This site on Gar1, an H/ACA RNA-protein complex protein from Thermoprotei, mixes oily and aromatic side chains with charged ones, on strands and loops. A binder has to cover the nonpolar surface without stranding the polar groups beside it. Every structure and binding effect described here is computed, and none is measured.

Target sequence: MRRLGKVIRAKGRKIIVKATFAPRINQIVYGYDLNPIGRIADVFGPVNSPYVSVLLNVNVNGTKYLGRYLFIKPGFRHRR

Starting nanobody sequence: EVQLVESGGGLVQPGGSLRLSCAASGYTVSTSANGWYRQAPGKGREFVAAIFSDGEENYADSVKGRFTISRDNSKNTVYLQMNSLRAEDTAVYYCAALPDYSDEFRYWGQGTQVTVSS

Predicted complex (target, then binder):
């Protein structure tokens, strides 16, 4: 699991993460509680510390994640 | 195959302590996210604590300051130290794993019973 960054805003079915790198669109996002909570919807702002919007899964309460780190799996890597 | 075996549960008095262990096989604890959930009778499964590969620890508000998650990478084992136990901590505790290379989102152990009663 790679740490994406902290949730800085939650509104409706979207949350905003202040990230330390630019993730790929549609990557599954995991909460601090190990739940898959949504997918990367958009990446914007500074290249070295982007803002990342996450479209939440149905019935996920985005305010639960405010101020918490979110995580993604690292990019797929074939056999070593 | 991924296997998780919980141990260390039992009966304890309020204010007491227990240490739960989760022996993992089929994946590497140090490169994965691992955690603990619990389920009281008639209730849904509730998040307790998680530890991520980078060492980030997360706790449910109800256990903060009383429970500590840790791991021993050389033993491929995850621990939950539970202090100042209360009756409301009574539940079956499940180890959970989220390996990076697995197709499944989460793996679960079979659980270990913790009962806090006078």
């Amino acid at each position: 699991m790679r740490r994406l960054g902290k949730v800085i805003r939650a509104k409706g079915r979207k949350i905003i993460v202040k990230a330390t790198f630019a993730p790929r669109i549609n990557q599954i996002v995991y909460g601090y509680d190990l739940n898959p909570i949504g997918r990367i919807a958009d990446v914007f702002g500074p290249v070295n510390s982007p803002y990342v919007s996450v479209l939440l899964n149905v019935n996920v309460n985005g305010t639960k994640y405010l101020g918490r780190y979110l995580f993604i799996k690292p990019g797929f890597r074939h056999r070593r | 195959e991924v296997q998780l075996v919980e141990s260390g549960g039992g009966l304890v008095q309020p204010g007491g302590s227990l240490r739960l262990s989760c022996a993992a096989s089929g994946y590497t604890v140090s490169t994965s996210a691992n955690g603990w959930y619990r389920q009281a009778p008639g209730k849904g499964r509730e998040f307790v604590a998680a530890i991520f590969s980078d060492g980030e620890e997360n706790y449910a508000d109800s256990v903060k300051g009383r429970f500590t998650i840790s791991r021993d990478n050389s033993k491929n084992t995850v621990y939950l130290q539970m202090n100042s136990l209360r009756a409301e901590d009574t539940a079956v505790y499940y180890c959970a794993a989220l390996p990076d290379y697995s197709d499944e989102f989460r793996y679960w152990g079979q659980g270990t019973q913790v009962t806090v009663s006078s």

Numbering runs sequentially along each chain, with no antibody scheme. At the start, the binder's CDR2 and nearby framework meet target Met1, Arg3 and the loop from Tyr32 to Leu34, while CDR3 reaches across to target Lys73 and Pro74. Each trial is compared with the baseline, the best design so far.

## Trial 1: binder Glu104

Swapping glutamate 104 to aspartate should make binding much tighter. In CDR3, the glutamate only grazes target Lys73, whereas the aspartate rests against target Ile28 and hydrogen-bonds through its backbone to Tyr30. The shorter side chain may let the loop settle differently. Binder Thr31 and Asn58 gain hydrogen bonds to the backbone of target Met1 and Tyr32 respectively, and Asn58 also bonds to target Arg68, although some contacts elsewhere lapse. Asp104 enters the baseline.

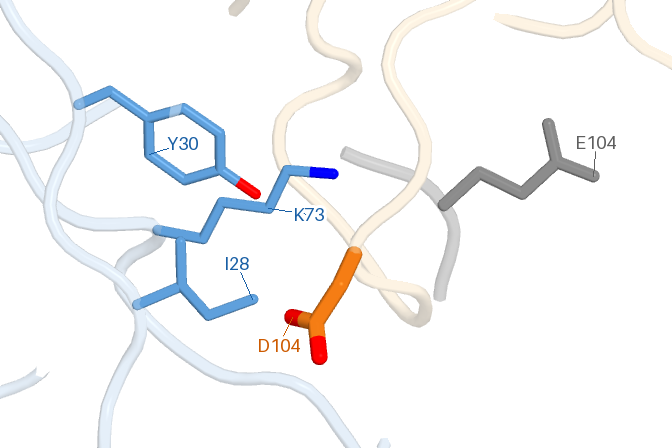
Glutamate 104 to aspartate near target Ile28, Tyr30 and Lys73, with the old side chain gray, the new one orange and target residues blue. Each close-up shows one of several predicted models, with close polar atoms joined by dashes; the text counts only contacts that most of the models share.

## Trial 2: binder Phe52

The phenylalanine 52 to tyrosine variant behaves in the model as a badly compromised binder. This CDR2 ring sits among target Tyr32, Leu34 and Phe71. Tyrosine keeps those neighbors, touches target Met1 and hydrogen-bonds to the Gly31 backbone. However, binder Asn58 loses its bond to target Tyr32, and binder Asp103 its salt bridge to target Lys73. Fitting the hydroxyl may shift the binder, and phenylalanine stays.

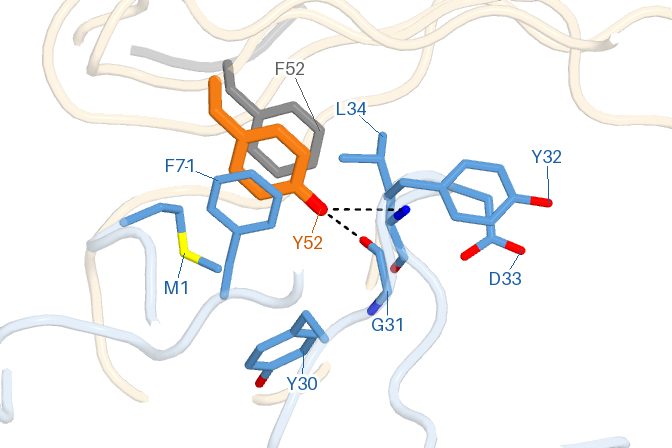
Phenylalanine 52 to tyrosine beside target Gly31, Tyr32, Leu34 and Phe71.

## Trial 3: binder Glu57

Introducing glutamate 57 to isoleucine raises the predicted affinity. Neither side chain makes a lasting contact with the target, although neighboring binder Glu56 now lies against target Phe71. The effect is presumably indirect, perhaps through the shape of CDR2. Ile57 is carried forward.

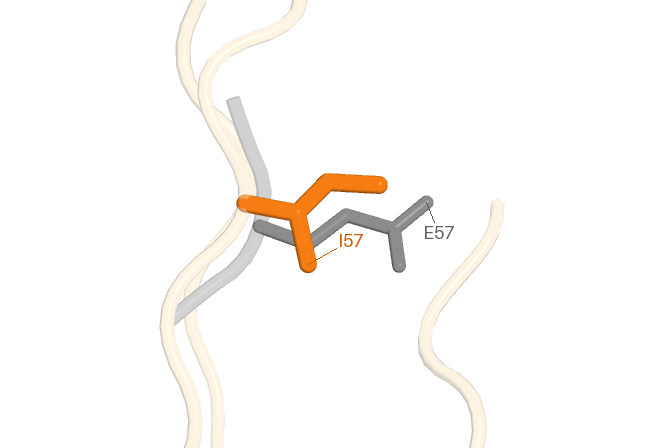
Glutamate 57 to isoleucine, with no target residue near enough to draw.

## Trial 4: binder Phe52

With Ile57 in place, the phenylalanine 52 to tyrosine variant shows sharply reduced binding in the prediction. Both rings touch target Met1, Tyr32, Leu34 and Phe71, and tyrosine adds hydrogen bonds to the Gly31 and Leu34 backbone. Binder Asn58 again loses its bond to target Tyr32, and binder Leu98 leaves target Lys73. The swap is dropped.

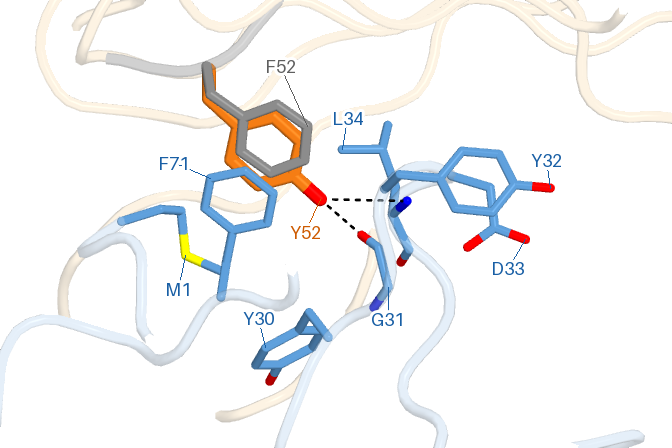
Phenylalanine 52 to tyrosine among target Met1, Gly31, Tyr32, Leu34 and Phe71.

## Trial 5: binder Phe52

With phenylalanine 52 to histidine, the binder is expected to hold the target far less avidly. The smaller, polar ring hydrogen-bonds to the target Tyr32 backbone and still touches Tyr32 and Phe71, but gives up Met1 and Leu34. Binder Asn58 loses its own bond to that backbone, and binder Glu56 leaves target Phe71. The pocket seems to prefer a fully nonpolar ring, so Phe52 remains.

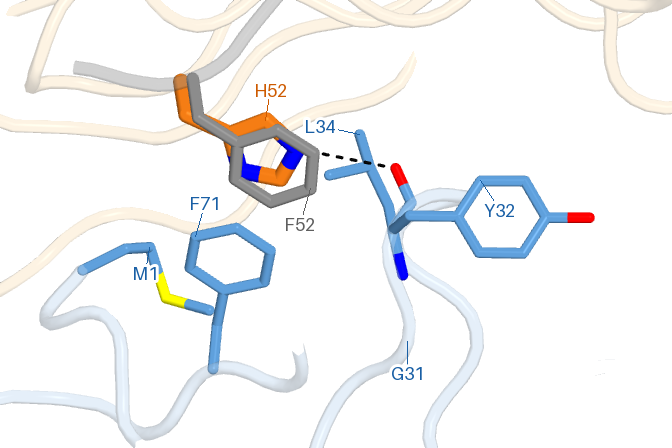
Phenylalanine 52 to histidine beside target Met1, Tyr32, Leu34 and Phe71.

## Trial 6: binder Ser102

The computed outcome of serine 102 to threonine is no real change in binding. The CDR3 serine brushes target Gly75 and Phe76, while threonine hydrogen-bonds to target Lys73. Such a bond may do little more than replace one to water. The baseline keeps serine.

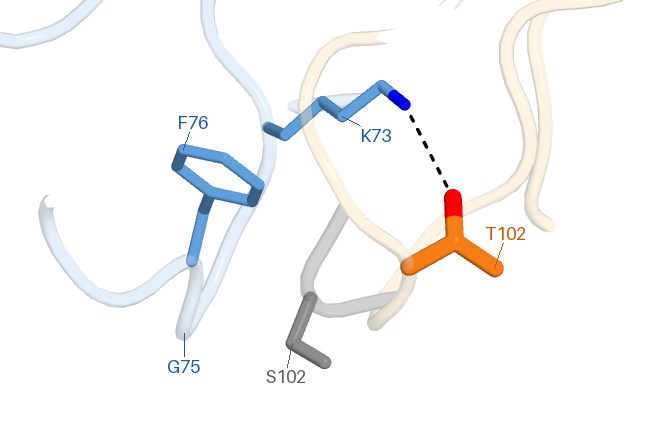
Serine 102 to threonine near target Lys73, Gly75 and Phe76.

## Trial 7: binder Glu56

Swapping glutamate 56 to tryptophan should weaken binding greatly. The CDR2 glutamate forms a salt bridge with target Arg3 and touches Phe71. Tryptophan lies against target Tyr32, Tyr69 and Phe71 but cannot pair with the charge, and binder Thr31 and Asn58 lose their bonds to the target backbone. Aromatic contact apparently cannot repay these losses, and Glu56 is retained.

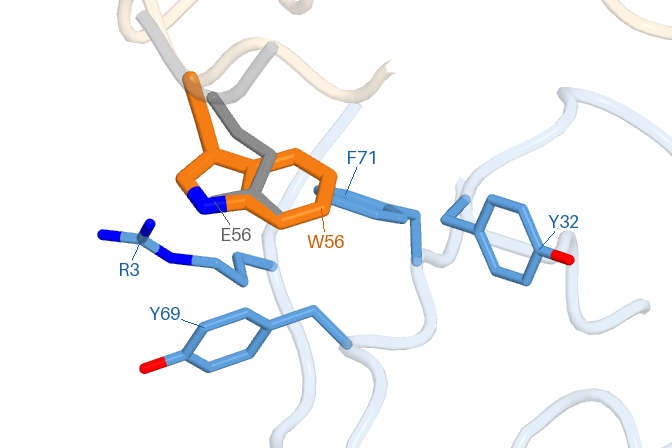
Glutamate 56 to tryptophan near target Arg3, Tyr32, Tyr69 and Phe71.

## Trial 8: binder Ala50

The alanine 50 to threonine variant is modelled as a weaker binder. This CDR2 methyl group touches target Leu34. Threonine also reaches target Asp33 and bonds to the Tyr32 backbone, and CDR3 gains polar contacts. Yet binder Thr31 and Asn58 lose their bonds to the target backbone, and binder Leu98 leaves target Leu34. The space may be too tight for a branched side chain, so alanine stays.

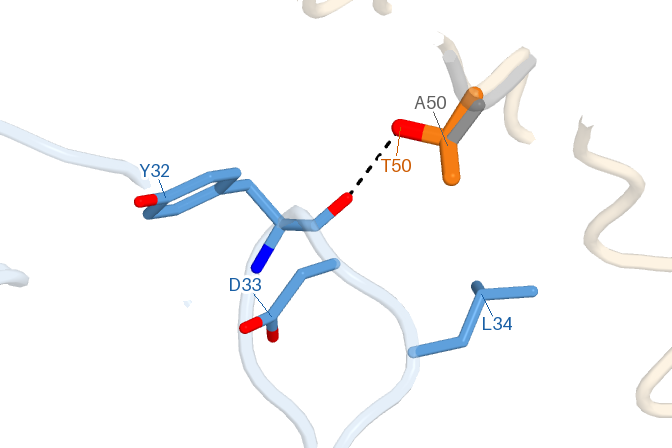
Alanine 50 to threonine against target Tyr32, Asp33 and Leu34.

## Trial 9: binder Phe52 and Tyr101

Introducing phenylalanine 52 to glutamate together with tyrosine 101 to phenylalanine lowers the predicted affinity steeply, and the binder cannot be placed reliably. In the baseline, Phe52 fills a largely nonpolar pocket and CDR3 Tyr101 just skims target Lys73. Burying a charge at 52 is a plausible cause, but the swaps are not separated. Neither is kept.

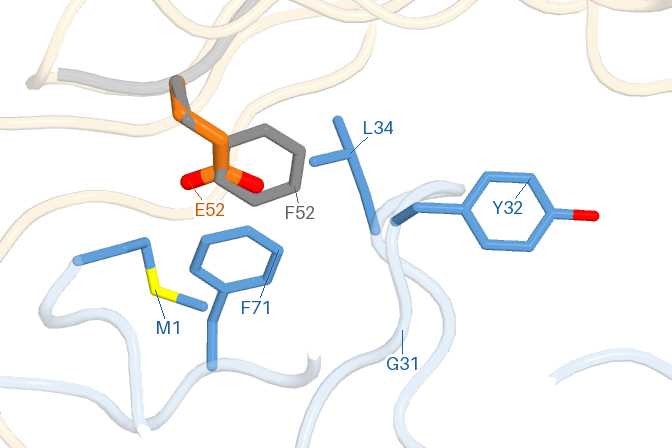
Phenylalanine 52 to glutamate near target Met1, Tyr32, Leu34 and Phe71.

## Trial 10: binder Asn58

The asparagine 58 to tryptophan variant shows greatly reduced computed binding. The CDR2 asparagine lies against target Tyr32 and hydrogen-bonds to its backbone. The variant has no dependable modelled position, so its contacts are unknown, but a bulky indole probably cannot mimic the small amide. Asn58 remains.

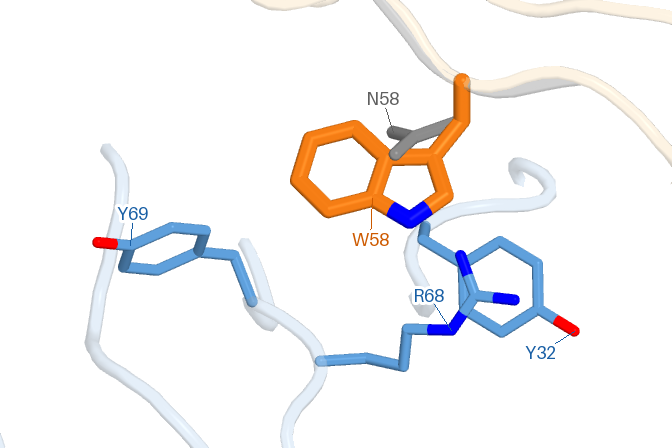
Asparagine 58 to tryptophan, overlaid on the earlier pose near target Tyr32, Arg68 and Tyr69.

## Trial 11: binder Asp100

With aspartate 100 to alanine, the binder may well bind more avidly, according to the model. Both CDR3 residues rest against target Pro74, so the contacts do not explain the gain. Possibly alanine avoids the cost of stripping water from an unpaired carboxylate. Ala100 joins the baseline.

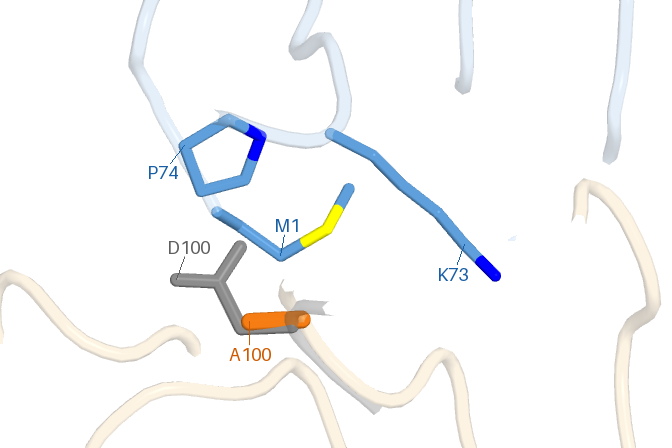
Aspartate 100 to alanine near target Met1, Lys73 and Pro74.

## Trial 12: binder Phe52

On the Ala100 baseline, the predicted outcome of phenylalanine 52 to tyrosine is a large loss of binding. Tyrosine keeps the ring's contacts and adds target Met1 and the Gly31 backbone bond, while binder Tyr101 reaches target Arg77. As with each earlier tyrosine here, binder Asn58 loses its bond to target Tyr32, suggesting that the hydroxyl unsettles CDR2. Phenylalanine stays.

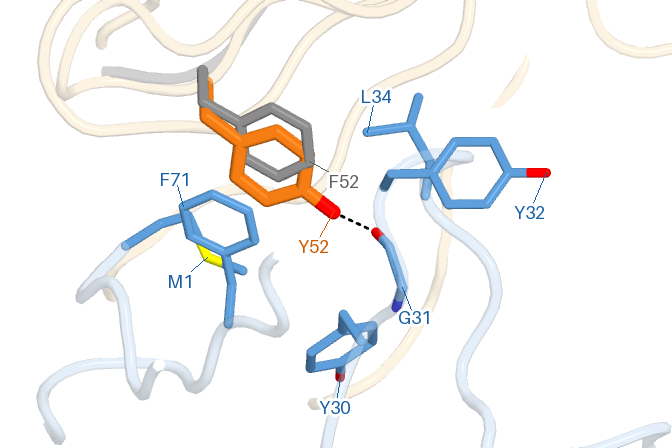
Phenylalanine 52 to tyrosine next to target Met1, Gly31, Tyr32, Leu34 and Phe71.

## Trial 13: binder Ala33 and Ser53

Adding alanine 33 to glycine and serine 53 to aspartate should tighten binding. In CDR1, alanine touches target Met1, while glycine only skirts Met1 and Leu34. In CDR2, aspartate keeps serine's hydrogen bond to the Met1 backbone and also lies against that residue. Glycine may make room, and the acid may suit the target's amino terminus, but neither can be credited alone. Both are carried forward.

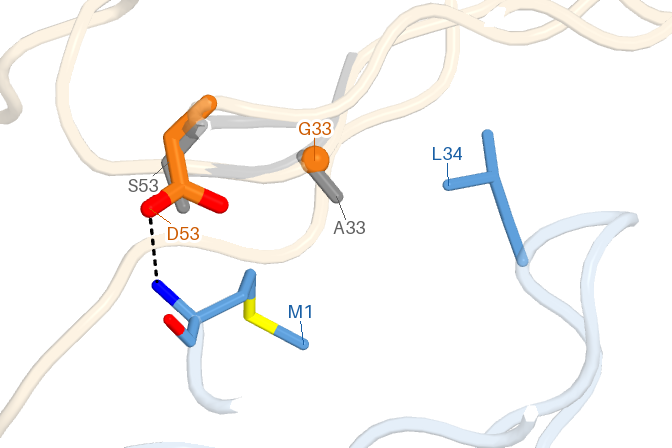
Serine 53 to aspartate and alanine 33 to glycine near target Met1 and Leu34.

## Trial 14: binder Asp54 and Ala96

The variant with aspartate 54 to glutamate and alanine 96 to methionine is predicted to be a far poorer binder. CDR2 Asp54 forms a salt bridge with target Arg3, which the longer glutamate misses. In CDR3, methionine presses against target Leu34, which alanine hardly reaches. Binder Thr31 and Asn58 also lose bonds to target Met1 and Arg68 respectively. The lost bridge, crowding or both could be responsible, and the pair is dropped.

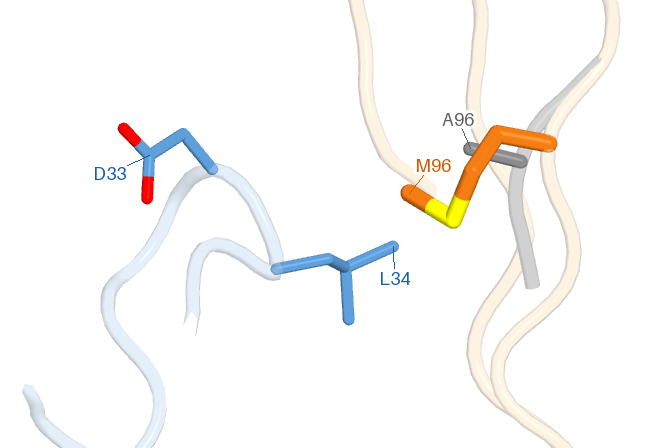
Alanine 96 to methionine beside target Asp33 and Leu34.

## Trial 15: binder Asp53

Introducing aspartate 53 to leucine lowers the computed affinity. Leucine still touches target Met1, but it cannot make the backbone hydrogen bond that serine and aspartate both supply. Binder Ala100 also parts from target Pro74. The position seems to need a polar group, and Asp53 is retained.

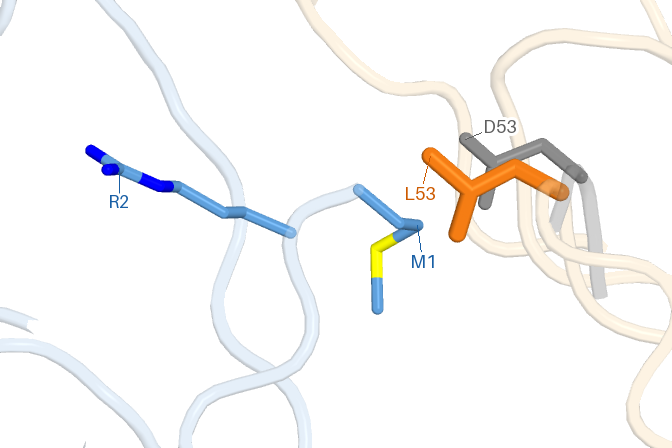
Aspartate 53 to leucine near target Met1 and Arg2.

## Trial 16: binder Asp103

The aspartate 103 to methionine variant shows reduced binding in the model. Both CDR3 residues bond through their backbone to target Lys73. Binder Ser102 gains a bond to that lysine and binder Phe52 touches target Met1, but binder Asp104 loses its bond to target Tyr30. The acid may help to shape the loop or complement nearby positive charge, and it stays.

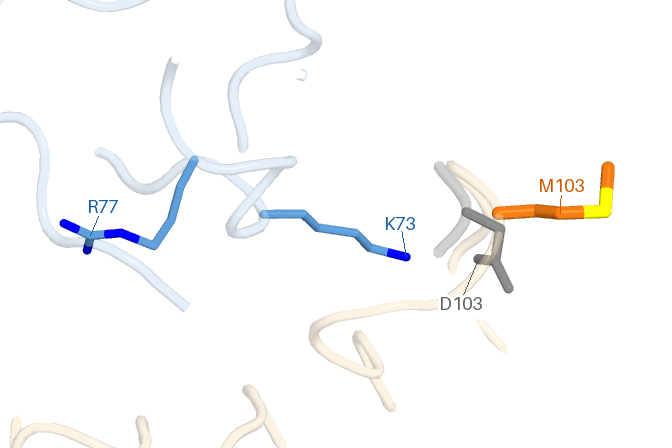
Aspartate 103 to methionine near target Lys73 and Arg77.

## Trial 17: binder Ala50 and Ser102

With alanine 50 to isoleucine and serine 102 to aspartate, the binder is expected to bind much less avidly, and no trustworthy arrangement emerges. In the baseline, Ala50 touches target Leu34 and Ser102 grazes target Pro74. Crowding at 50 would fit the threonine result, though the aspartate may contribute. Neither swap is kept.

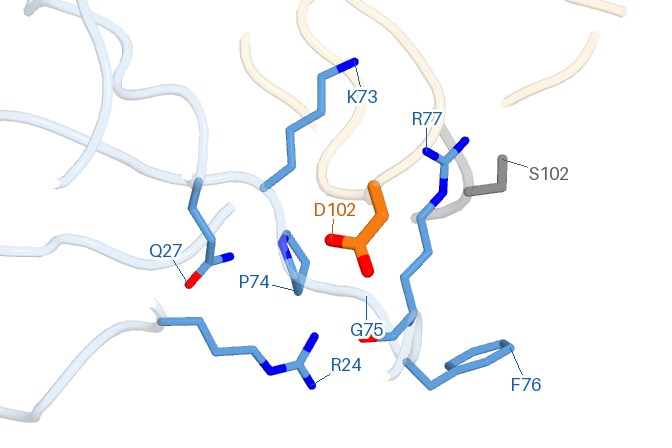
Serine 102 to aspartate, overlaid on the earlier pose near target Lys73, Pro74, Gly75 and Phe76.

## Trial 18: binder Leu98

The modelled outcome of leucine 98 to phenylalanine is a major loss of binding. The CDR3 leucine nestles among target Met1, Tyr30, Leu34 and Lys73. The variant cannot be positioned with confidence, perhaps because a larger, rigid ring does not fit there. Leucine stays.

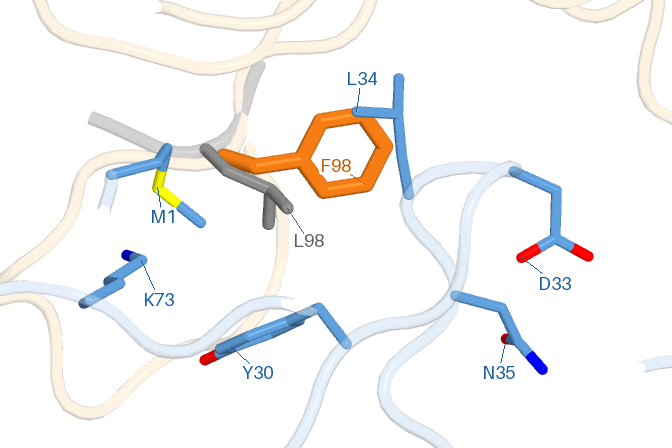
Leucine 98 to phenylalanine, overlaid on the earlier pose among target Met1, Tyr30, Leu34 and Lys73.

## The resulting design

The best design is the baseline from trial 13, carrying Gly33, Asp53, Ile57, Ala100 and Asp104. It is predicted to bind far better than the starting nanobody, with a confidently modelled interface.

Its sequence: EVQLVESGGGLVQPGGSLRLSCAASGYTVSTSGNGWYRQAPGKGREFVAAIFDDGEINYADSVKGRFTISRDNSKNTVYLQMNSLRAEDTAVYYCAALPAYSDDFRYWGQGTQVTVSS

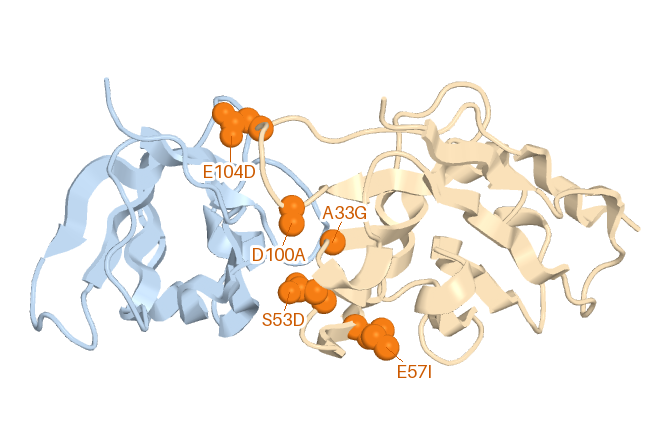
The whole complex, with the target pale blue, the binder pale orange and side chains that differ from the start as orange spheres.

## What this target wants

The predictions favor a closely fitted nonpolar core around target Leu34: phenylalanine at binder position 52, leucine at 98 and a small alanine at 50. Binder Tyr37 and Phe47 support it from the framework, though neither is varied.

Around that core they favor specific polar partners. Binder Asp54 and Glu56 pair with target Arg3, binder Thr31 and Asp53 bond to the target Met1 backbone, and binder Asn58 bonds to the target Tyr32 backbone, a link missing from many weaker variants. In CDR3, which holds target Tyr30, Lys73 and Pro74 largely through backbone bonds, they favor aspartate at 103 and 104 and alanine at 100. Position 102 accepts serine or threonine, and isoleucine is preferred to glutamate at 57, away from the target.

The predictions disfavor polar rings at 52, extra bulk at 50, 58 or 98, and hydrophobic replacements for the acids at 53, 56 and 103. A new hydrogen bond or aromatic contact is a poor trade when it comes with the loss of established bonds to the target backbone.